# Editing a minibinder against a Stenotrophomonas LysR protein

Our target was a LysR substrate-binding domain-containing protein from Stenotrophomonas.

Target sequence: MQRDELAILHLLPEELGGTCAAENRVFVPPWVAAQKRSIDLLTVLPMMRAGKLNRYSAVPVFRGSSFVPAEIAIHAQDPAGFATTIDIW

Starting binder: SLSDEEEIDLLFKKIEKTKKKARKKYAENGFIPEDEAPPSSSKNNNSFFSVLRKLGKGNEKKVIKELKKILKKMEKALKKLDKIIKRLKKKLKQ

Folding the sequences together gives this model.
Amino acid sequence: MQRDELAILHLLPEELGGTCAAENRVFVPPWVAAQKRSIDLLTVLPMMRAGKLNRYSAVPVFRGSSFVPAEIAIHAQDPAGFATTIDIW
Amino acid sequence: SLSDEEEIDLLFKKIEKTKKKARKKYAENGFIPEDEAPPSSSKNNNSFFSVLRKLGKGNEKKVIKELKKILKKMEKALKKLDKIIKRLKKKLKQ
Repeated sequence: MQRDELAILHLLPEELGGTCAAENRVFVPPWVAAQKRSIDLLTVLPMMRAGKLNRYSAVPVFRGSSFVPAEIAIHAQDPAGFATTIDIW
Repeated sequence: SLSDEEEIDLLFKKIEKTKKKARKKYAENGFIPEDEAPPSSSKNNNSFFSVLRKLGKGNEKKVIKELKKILKKMEKALKKLDKIIKRLKKKLKQ
């Protein structure tokens, strides 16, 4: 794979049981994949390991005909709450 | 010399500026639509930046490291896009 101004982002991280299945992957600019990893590794996963969060979702929002999502909405909850949005375009 | 908090603020600012440039370049290459409506700064209430700042004291060096990695990836991607755009413009002159 030679051209990639795009990288693969896993919506559900592997640490939470995410797989490489197509429904768990979106194409994003490479820094967006790094932003997502930073959020998951530095905030969400530590809170889950501490028992403060037990539910996780990452939902891509597409606009127009682009296969690159415009944003990714990340939510985690139960009993605490966590929400952030990665703005791509 | 800048404090860690000042460096984090400067990195956030540079990342947002670079993101705006990158969005334009990605649109020129057909990866995203040409959208002229920039995001508002008030839309950053639950942004990546606010999430990292809530990690609190003692994590500043780790946050700086992550922000520098993100910025490096952005700049590298922009270089690649600039090369592709220049090659396409050269072929279109023919």

All the structures and binding effects you will meet here were computed, and none was measured.

## 1. Position 73

We began with isoleucine in place of Lys73, a residue in the binder's third helix that lay against the target's Trp31 and Ala34. Computed binding went up, and this design became the template, the running best on which later edits were made. Ile73 kept the tryptophan and traded Ala34 for the target's Pro30. Those nonpolar rings probably suited a branched hydrocarbon better than a flexible, charged lysine.

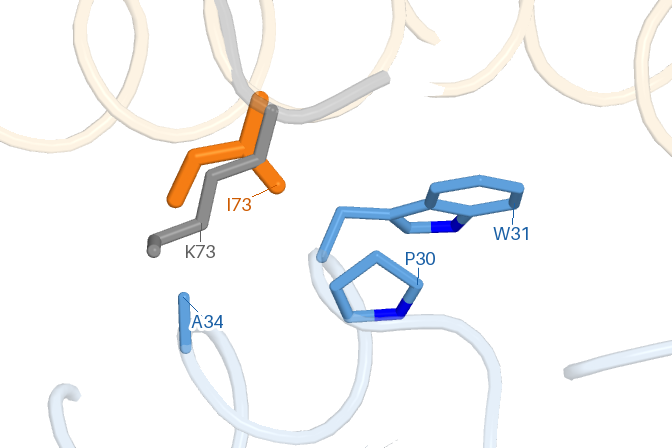
Isoleucine (new, orange) in place of Lys73 (old, gray), beside the target's Pro30, Trp31 and Ala34 (blue). The close-ups each come from a single predicted structure, whose polar contacts are dashed; the text counts only contacts that most of the models share.

## 2. Positions 39 and 70

Next came serine in place of Pro39, a loop residue with no steady target contact, and asparagine in place of Ile70, which touched the target's Ala34 and Gln35 from the third helix. Up went computed binding, and both edits entered the template.

Asn70 formed hydrogen bonds with the target's Gln35 and the backbone of Trp31, which isoleucine's side chain cannot do. Ser39 stayed off the target, while the binder's Ser47 gained a hydrogen bond to the backbone of target Thr85. The amide is a tempting explanation, but neither edit was tested alone.

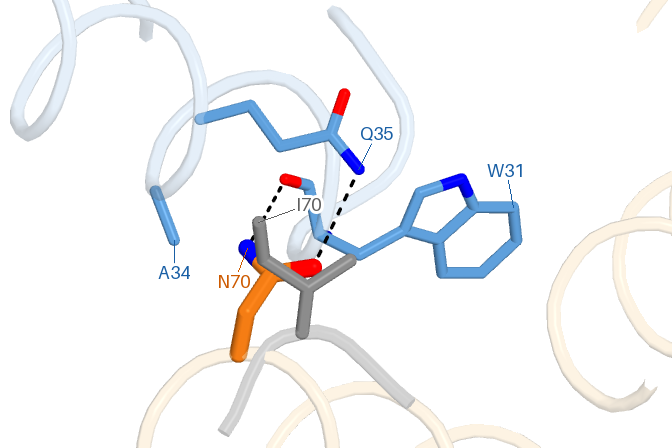
Asparagine in place of Ile70, with the target's Trp31, Ala34 and Gln35.

## 3. Positions 22 and 77

Now consider leucine in place of Ala22 and phenylalanine in place of Ala77. From the first and third helices, both alanines touched the target's Trp31. Computed binding went down, so the template stood. Leu22 still met the tryptophan, but Phe77 touched only the target's Pro30. One or both replacements may have fitted poorly around the indole ring.

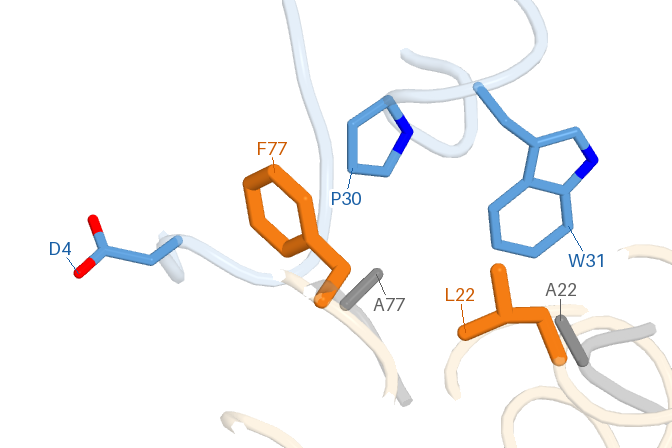
Leucine in place of Ala22 and phenylalanine in place of Ala77, near the target's Asp4, Pro30 and Trp31.

## 4. Positions 31 and 56

This design had isoleucine in place of Phe31, a binder loop residue resting on the target's Met1 and Glu5, and phenylalanine in place of Gly56, which had no lasting target contact in the second helix. Computed binding went up, and we carried both forward.

Ile31 met the target's Glu5 and Leu6, and its backbone hydrogen-bonded to target Ser66. Phe56 reached the target's Leu42. Covering that leucine with a ring could have helped, as could the reseated loop; we cannot divide the credit.

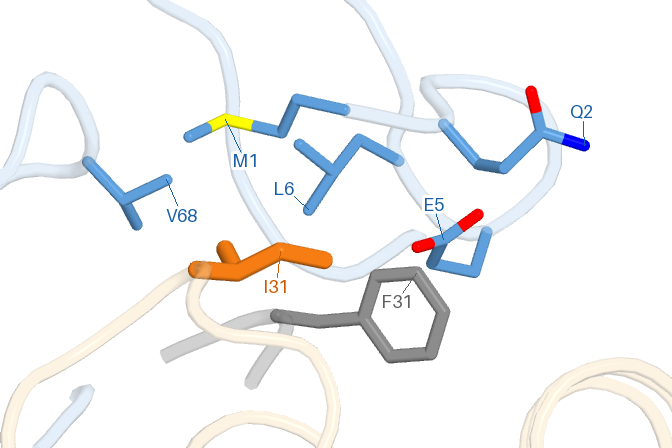
Isoleucine in place of Phe31, with the target's Met1, Gln2, Glu5, Leu6 and Val68.

## 5. Position 73

What about valine in place of Ile73, which sat on the target's Pro30 and Trp31? Computed binding held level, and the template kept isoleucine. Valine reached the same partners, so a slightly shorter branched side chain apparently sufficed.

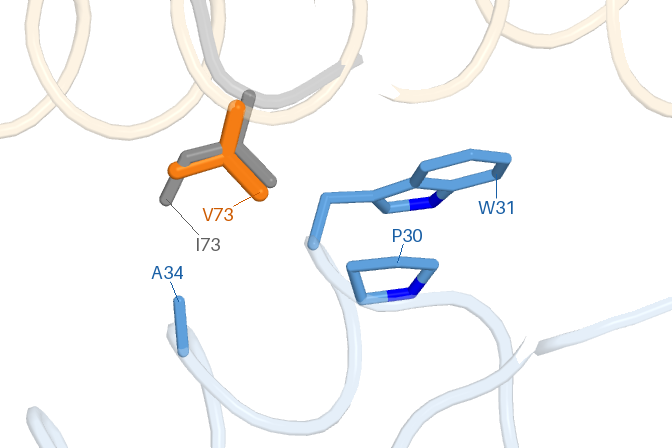
Valine in place of Ile73, beside the target's Pro30, Trp31 and Ala34.

## 6. Positions 48 and 77

Here we had asparagine in place of Phe48 and leucine in place of Ala77. From the second helix, Phe48 lay across the target's Gln35, Ser38 and Ile39; Ala77 touched its Pro30 and Trp31.

Computed binding went down sharply, and neither edit was kept. The binder could not be placed reliably, so we had no new contacts to read. Losing a broad aromatic surface is a plausible cause, though Leu77 may have contributed.

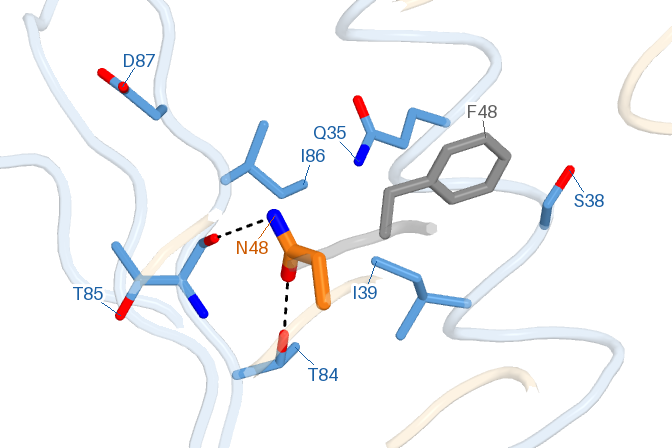
Asparagine in place of Phe48, with the target's Gln35, Ser38, Ile39 and Thr84 through Asp87.

## 7. Positions 42, 51 and 55

Take glycine in place of Ser42, serine in place of Val51 and alanine in place of Leu55. The binder's Ser42 sat in a loop, off the interface. In the second helix, Val51 touched the target's Phe82 and Thr84, and Leu55 its Leu42.

Computed binding stayed about the same, as did the template. Gly42 remained clear of the target, and Ala55 still reached the leucine. Ser51 met the target's Ile39 and hydrogen-bonded to its Thr43, perhaps making up for lost nonpolar packing.

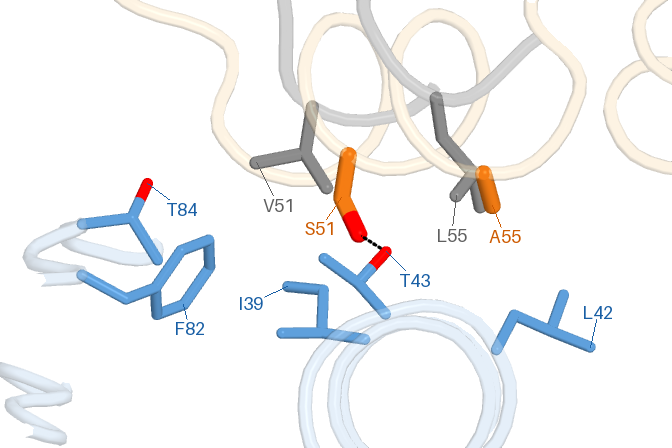
Serine in place of Val51 and alanine in place of Leu55, with the target's Ile39, Leu42, Thr43, Phe82 and Thr84.

## 8. Position 52

Then came phenylalanine in place of Leu52, a second-helix residue without steady target contact. That edit sent computed binding down steeply and was dropped. The ring only grazed the target's Ser38, Leu42 and Thr43, while the binder's Leu55 moved from Leu42 to target Phe82. The added bulk probably disturbed how this helix sat, with little packing in return.

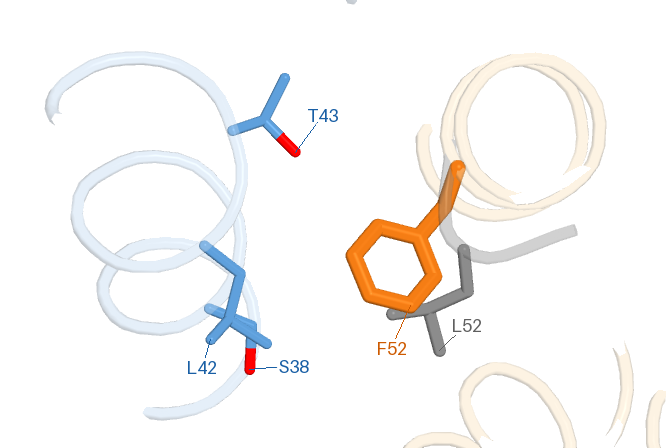
Phenylalanine in place of Leu52, near the target's Ser38, Leu42 and Thr43.

## 9. Positions 29, 36 and 55

This design combined leucine in place of Asn29, asparagine in place of Glu36 and alanine in place of Leu55. Asn29, in the first helix, and Glu36, in a loop, had no regular target partner; Leu55 touched the target's Leu42.

Computed binding went up, and all three joined the template. Ala55 kept its partner, and the other two stayed off the target. The binder's Val51 picked up target Ile39 as Phe48 let go of it. These contacts do not explain the gain, and remember that Ala55 had also appeared in a design that held level.

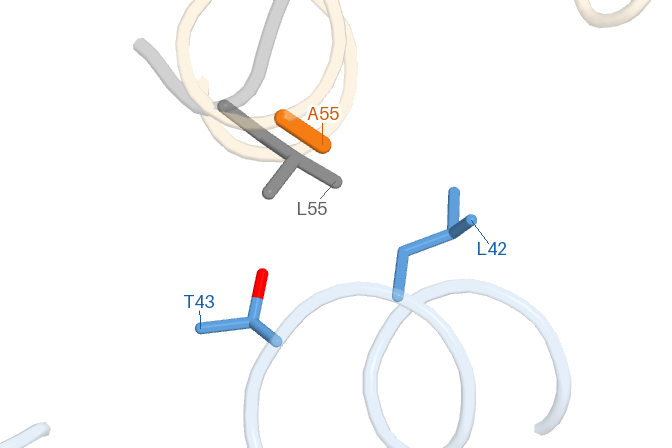
Alanine in place of Leu55, beside the target's Leu42 and Thr43.

## 10. Position 77

We returned to the third helix with methionine in place of Ala77, which touched the target's Pro30 and Trp31. Computed binding hardly moved, so alanine stayed. Met77 kept both partners and added target Glu5, while the binder's Ala55 lost target Leu42. Notice that a longer side chain could fit here, perhaps because methionine bends easily.

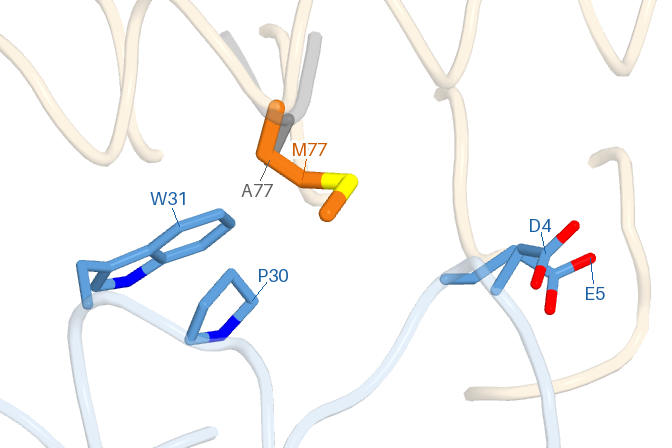
Methionine in place of Ala77, with the target's Asp4, Glu5, Pro30 and Trp31.

## 11. Positions 40, 77 and 84

Now picture alanine in place of Ser40, methionine in place of Ala77 and leucine in place of Ile84. Ser40 was a loop residue off the interface, Ala77 met the target's Pro30 and Trp31, and Ile84 met its Glu5 from the third helix.

We saw no real change in computed binding and kept the template. Ala40 found no partner, Met77 again added Glu5, and Leu84 preserved the isoleucine's contact. Nonpolar packing against a charged glutamate probably offered little.

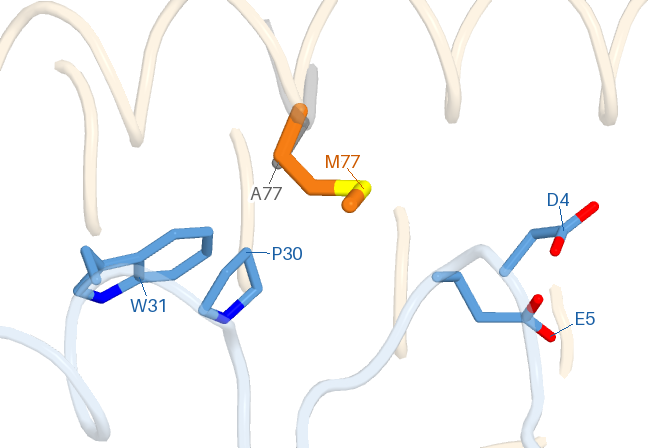
Methionine in place of Ala77, shown against the target's Asp4, Glu5, Pro30 and Trp31.

## 12. Positions 37 and 77

Proline in place of Ala37, a loop residue clear of the target, came with methionine in place of Ala77, the neighbor of target Pro30 and Trp31. Computed binding was essentially unchanged, and neither edit was adopted. Met77 reached the target's Glu5 as before, and Pro37 made no steady contact. Any stiffening of the loop brought no evident benefit.

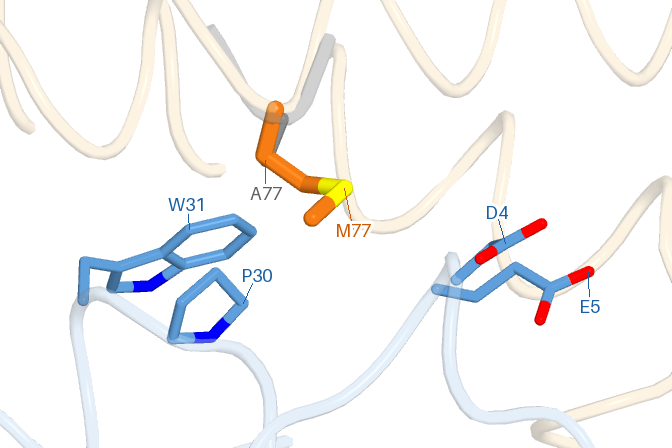
Methionine in place of Ala77, near the target's Asp4, Glu5, Pro30 and Trp31.

## 13. Positions 40 and 84

Here were alanine in place of Ser40, off the interface, and leucine in place of Ile84, on the target's Glu5, this time without methionine. Computed binding stayed flat, leaving the template intact. Ala40 remained unpartnered and Leu84 merely brushed Glu5, suggesting that this contact carried little weight.

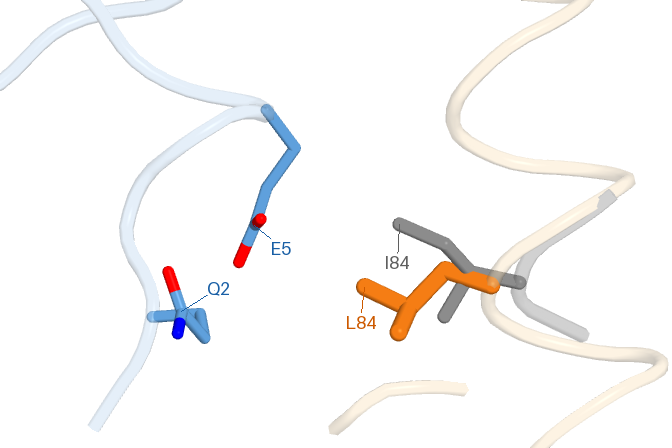
Leucine in place of Ile84, with the target's Gln2 and Glu5.

## 14. Position 43

Next was leucine in place of Lys43, a binder loop residue with no lasting target contact. The edit left computed binding about where it was, and lysine stayed. Leu43 did not engage the target either, so its nonpolar surface presumably had nothing there to cover.

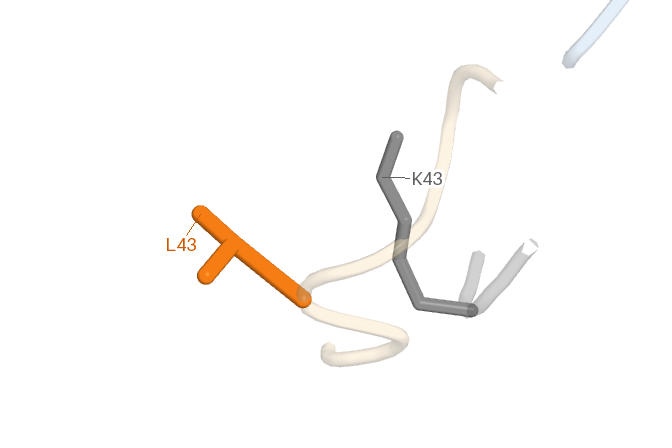
Leucine in place of Lys43, with the old binder laid onto the new pose and no target residue near enough to draw.

## 15. Positions 70, 77 and 81

Along the third helix came serine in place of Asn70, tyrosine in place of Ala77 and histidine in place of Leu81. Asn70 hydrogen-bonded to the target's Gln35 and Trp31 backbone, Ala77 touched its Pro30 and Trp31, and Leu81 its Glu5.

Down went computed binding, and the edits were discarded. The binder shifted on the target. Ser70 kept the bond to Gln35 but lost the one to Trp31. Tyr77 hydrogen-bonded to Glu5 but left Pro30, and His81 scarcely reached Glu5. The shorter serine or either new ring might have unseated the helix.

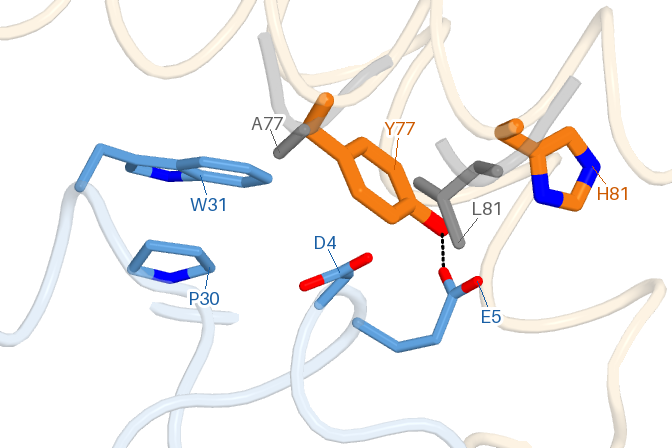
Tyrosine in place of Ala77 and histidine in place of Leu81, with the target's Asp4, Glu5, Pro30 and Trp31.

## 16. Position 51

How about serine in place of Val51 on its own? The valine now rested on the target's Ile39. Computed binding held steady, and valine was retained. Ser51 gave up Ile39 and hydrogen-bonded to target Thr43, apparently an even trade of packing for polar contact.

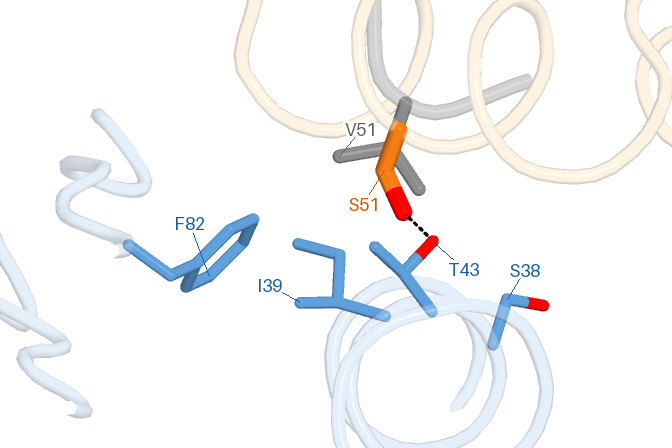
Serine in place of Val51, with the target's Ser38, Ile39, Thr43 and Phe82.

## 17. Position 33

This design had aspartate in place of Pro33, a loop residue lying on the target's Trp89. Computed binding showed no clear change, so proline remained. Asp33 touched the same tryptophan, suggesting that the contact did not require proline's ring.

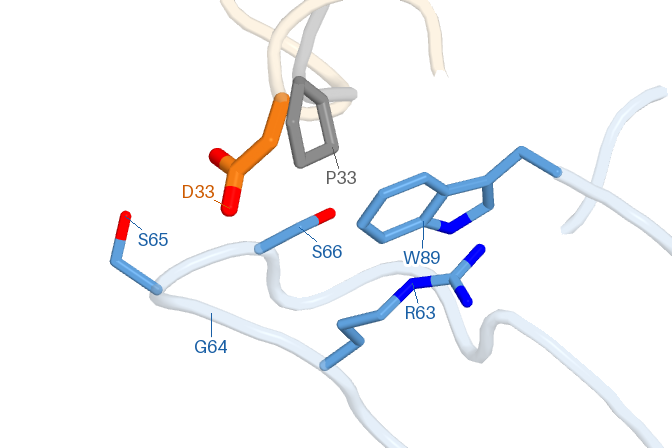
Aspartate in place of Pro33, near the target's Arg63 through Ser66 and Trp89.

## What the target favored

The best overall was design 9, whose computed binding was far above the start's, with a confidently predicted interface. It carried Leu29, Ile31, Asn36, Ser39, Ala55, Phe56, Asn70 and Ile73.

Final binder: SLSDEEEIDLLFKKIEKTKKKARKKYAELGIIPEDNAPSSSSKNNNSFFSVLRKAFKGNEKKVIKELKKNLKIMEKALKKLDKIIKRLKKKLKQ

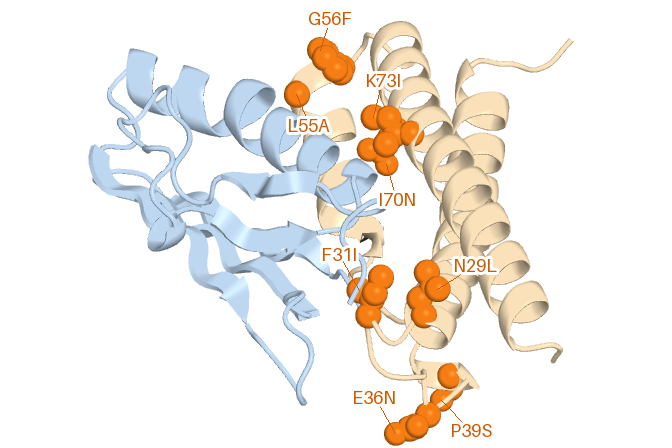
The final complex, with the target pale blue, the binder pale orange and side chains differing from the start as orange spheres.

So what should you take away? The predictions favored a close, largely nonpolar fit around the target's Trp31, supplied by binder Ala22, Tyr26, Met74, Ala77 and a branched residue at 73, either isoleucine or valine. Methionine was tolerated at 77 without gain. The favored design also had asparagine at 70, bonding to the target's Gln35 and Trp31 backbone.

Farther along that target helix, it set binder Phe48 against Gln35 and Ser38, and Ala55 and Phe56 against Leu42, while position 51 accepted valine or serine. Binder Ser47 bonded to the backbone of target Thr85. On the target's loops, binder Tyr26 bonded to the Glu5 backbone, Ile31 used its own backbone to bond to Ser66, and Arg23, Ile32 and Pro33 covered Trp89.

The clearest predicted warning was against phenylalanine at binder position 52. Designs with an aromatic ring at 77, or with Asn48 and Leu77 together, also lost computed binding, though those edits were never isolated. The predictions therefore favored keeping Phe48, Leu52 and a small or flexible side chain at 77.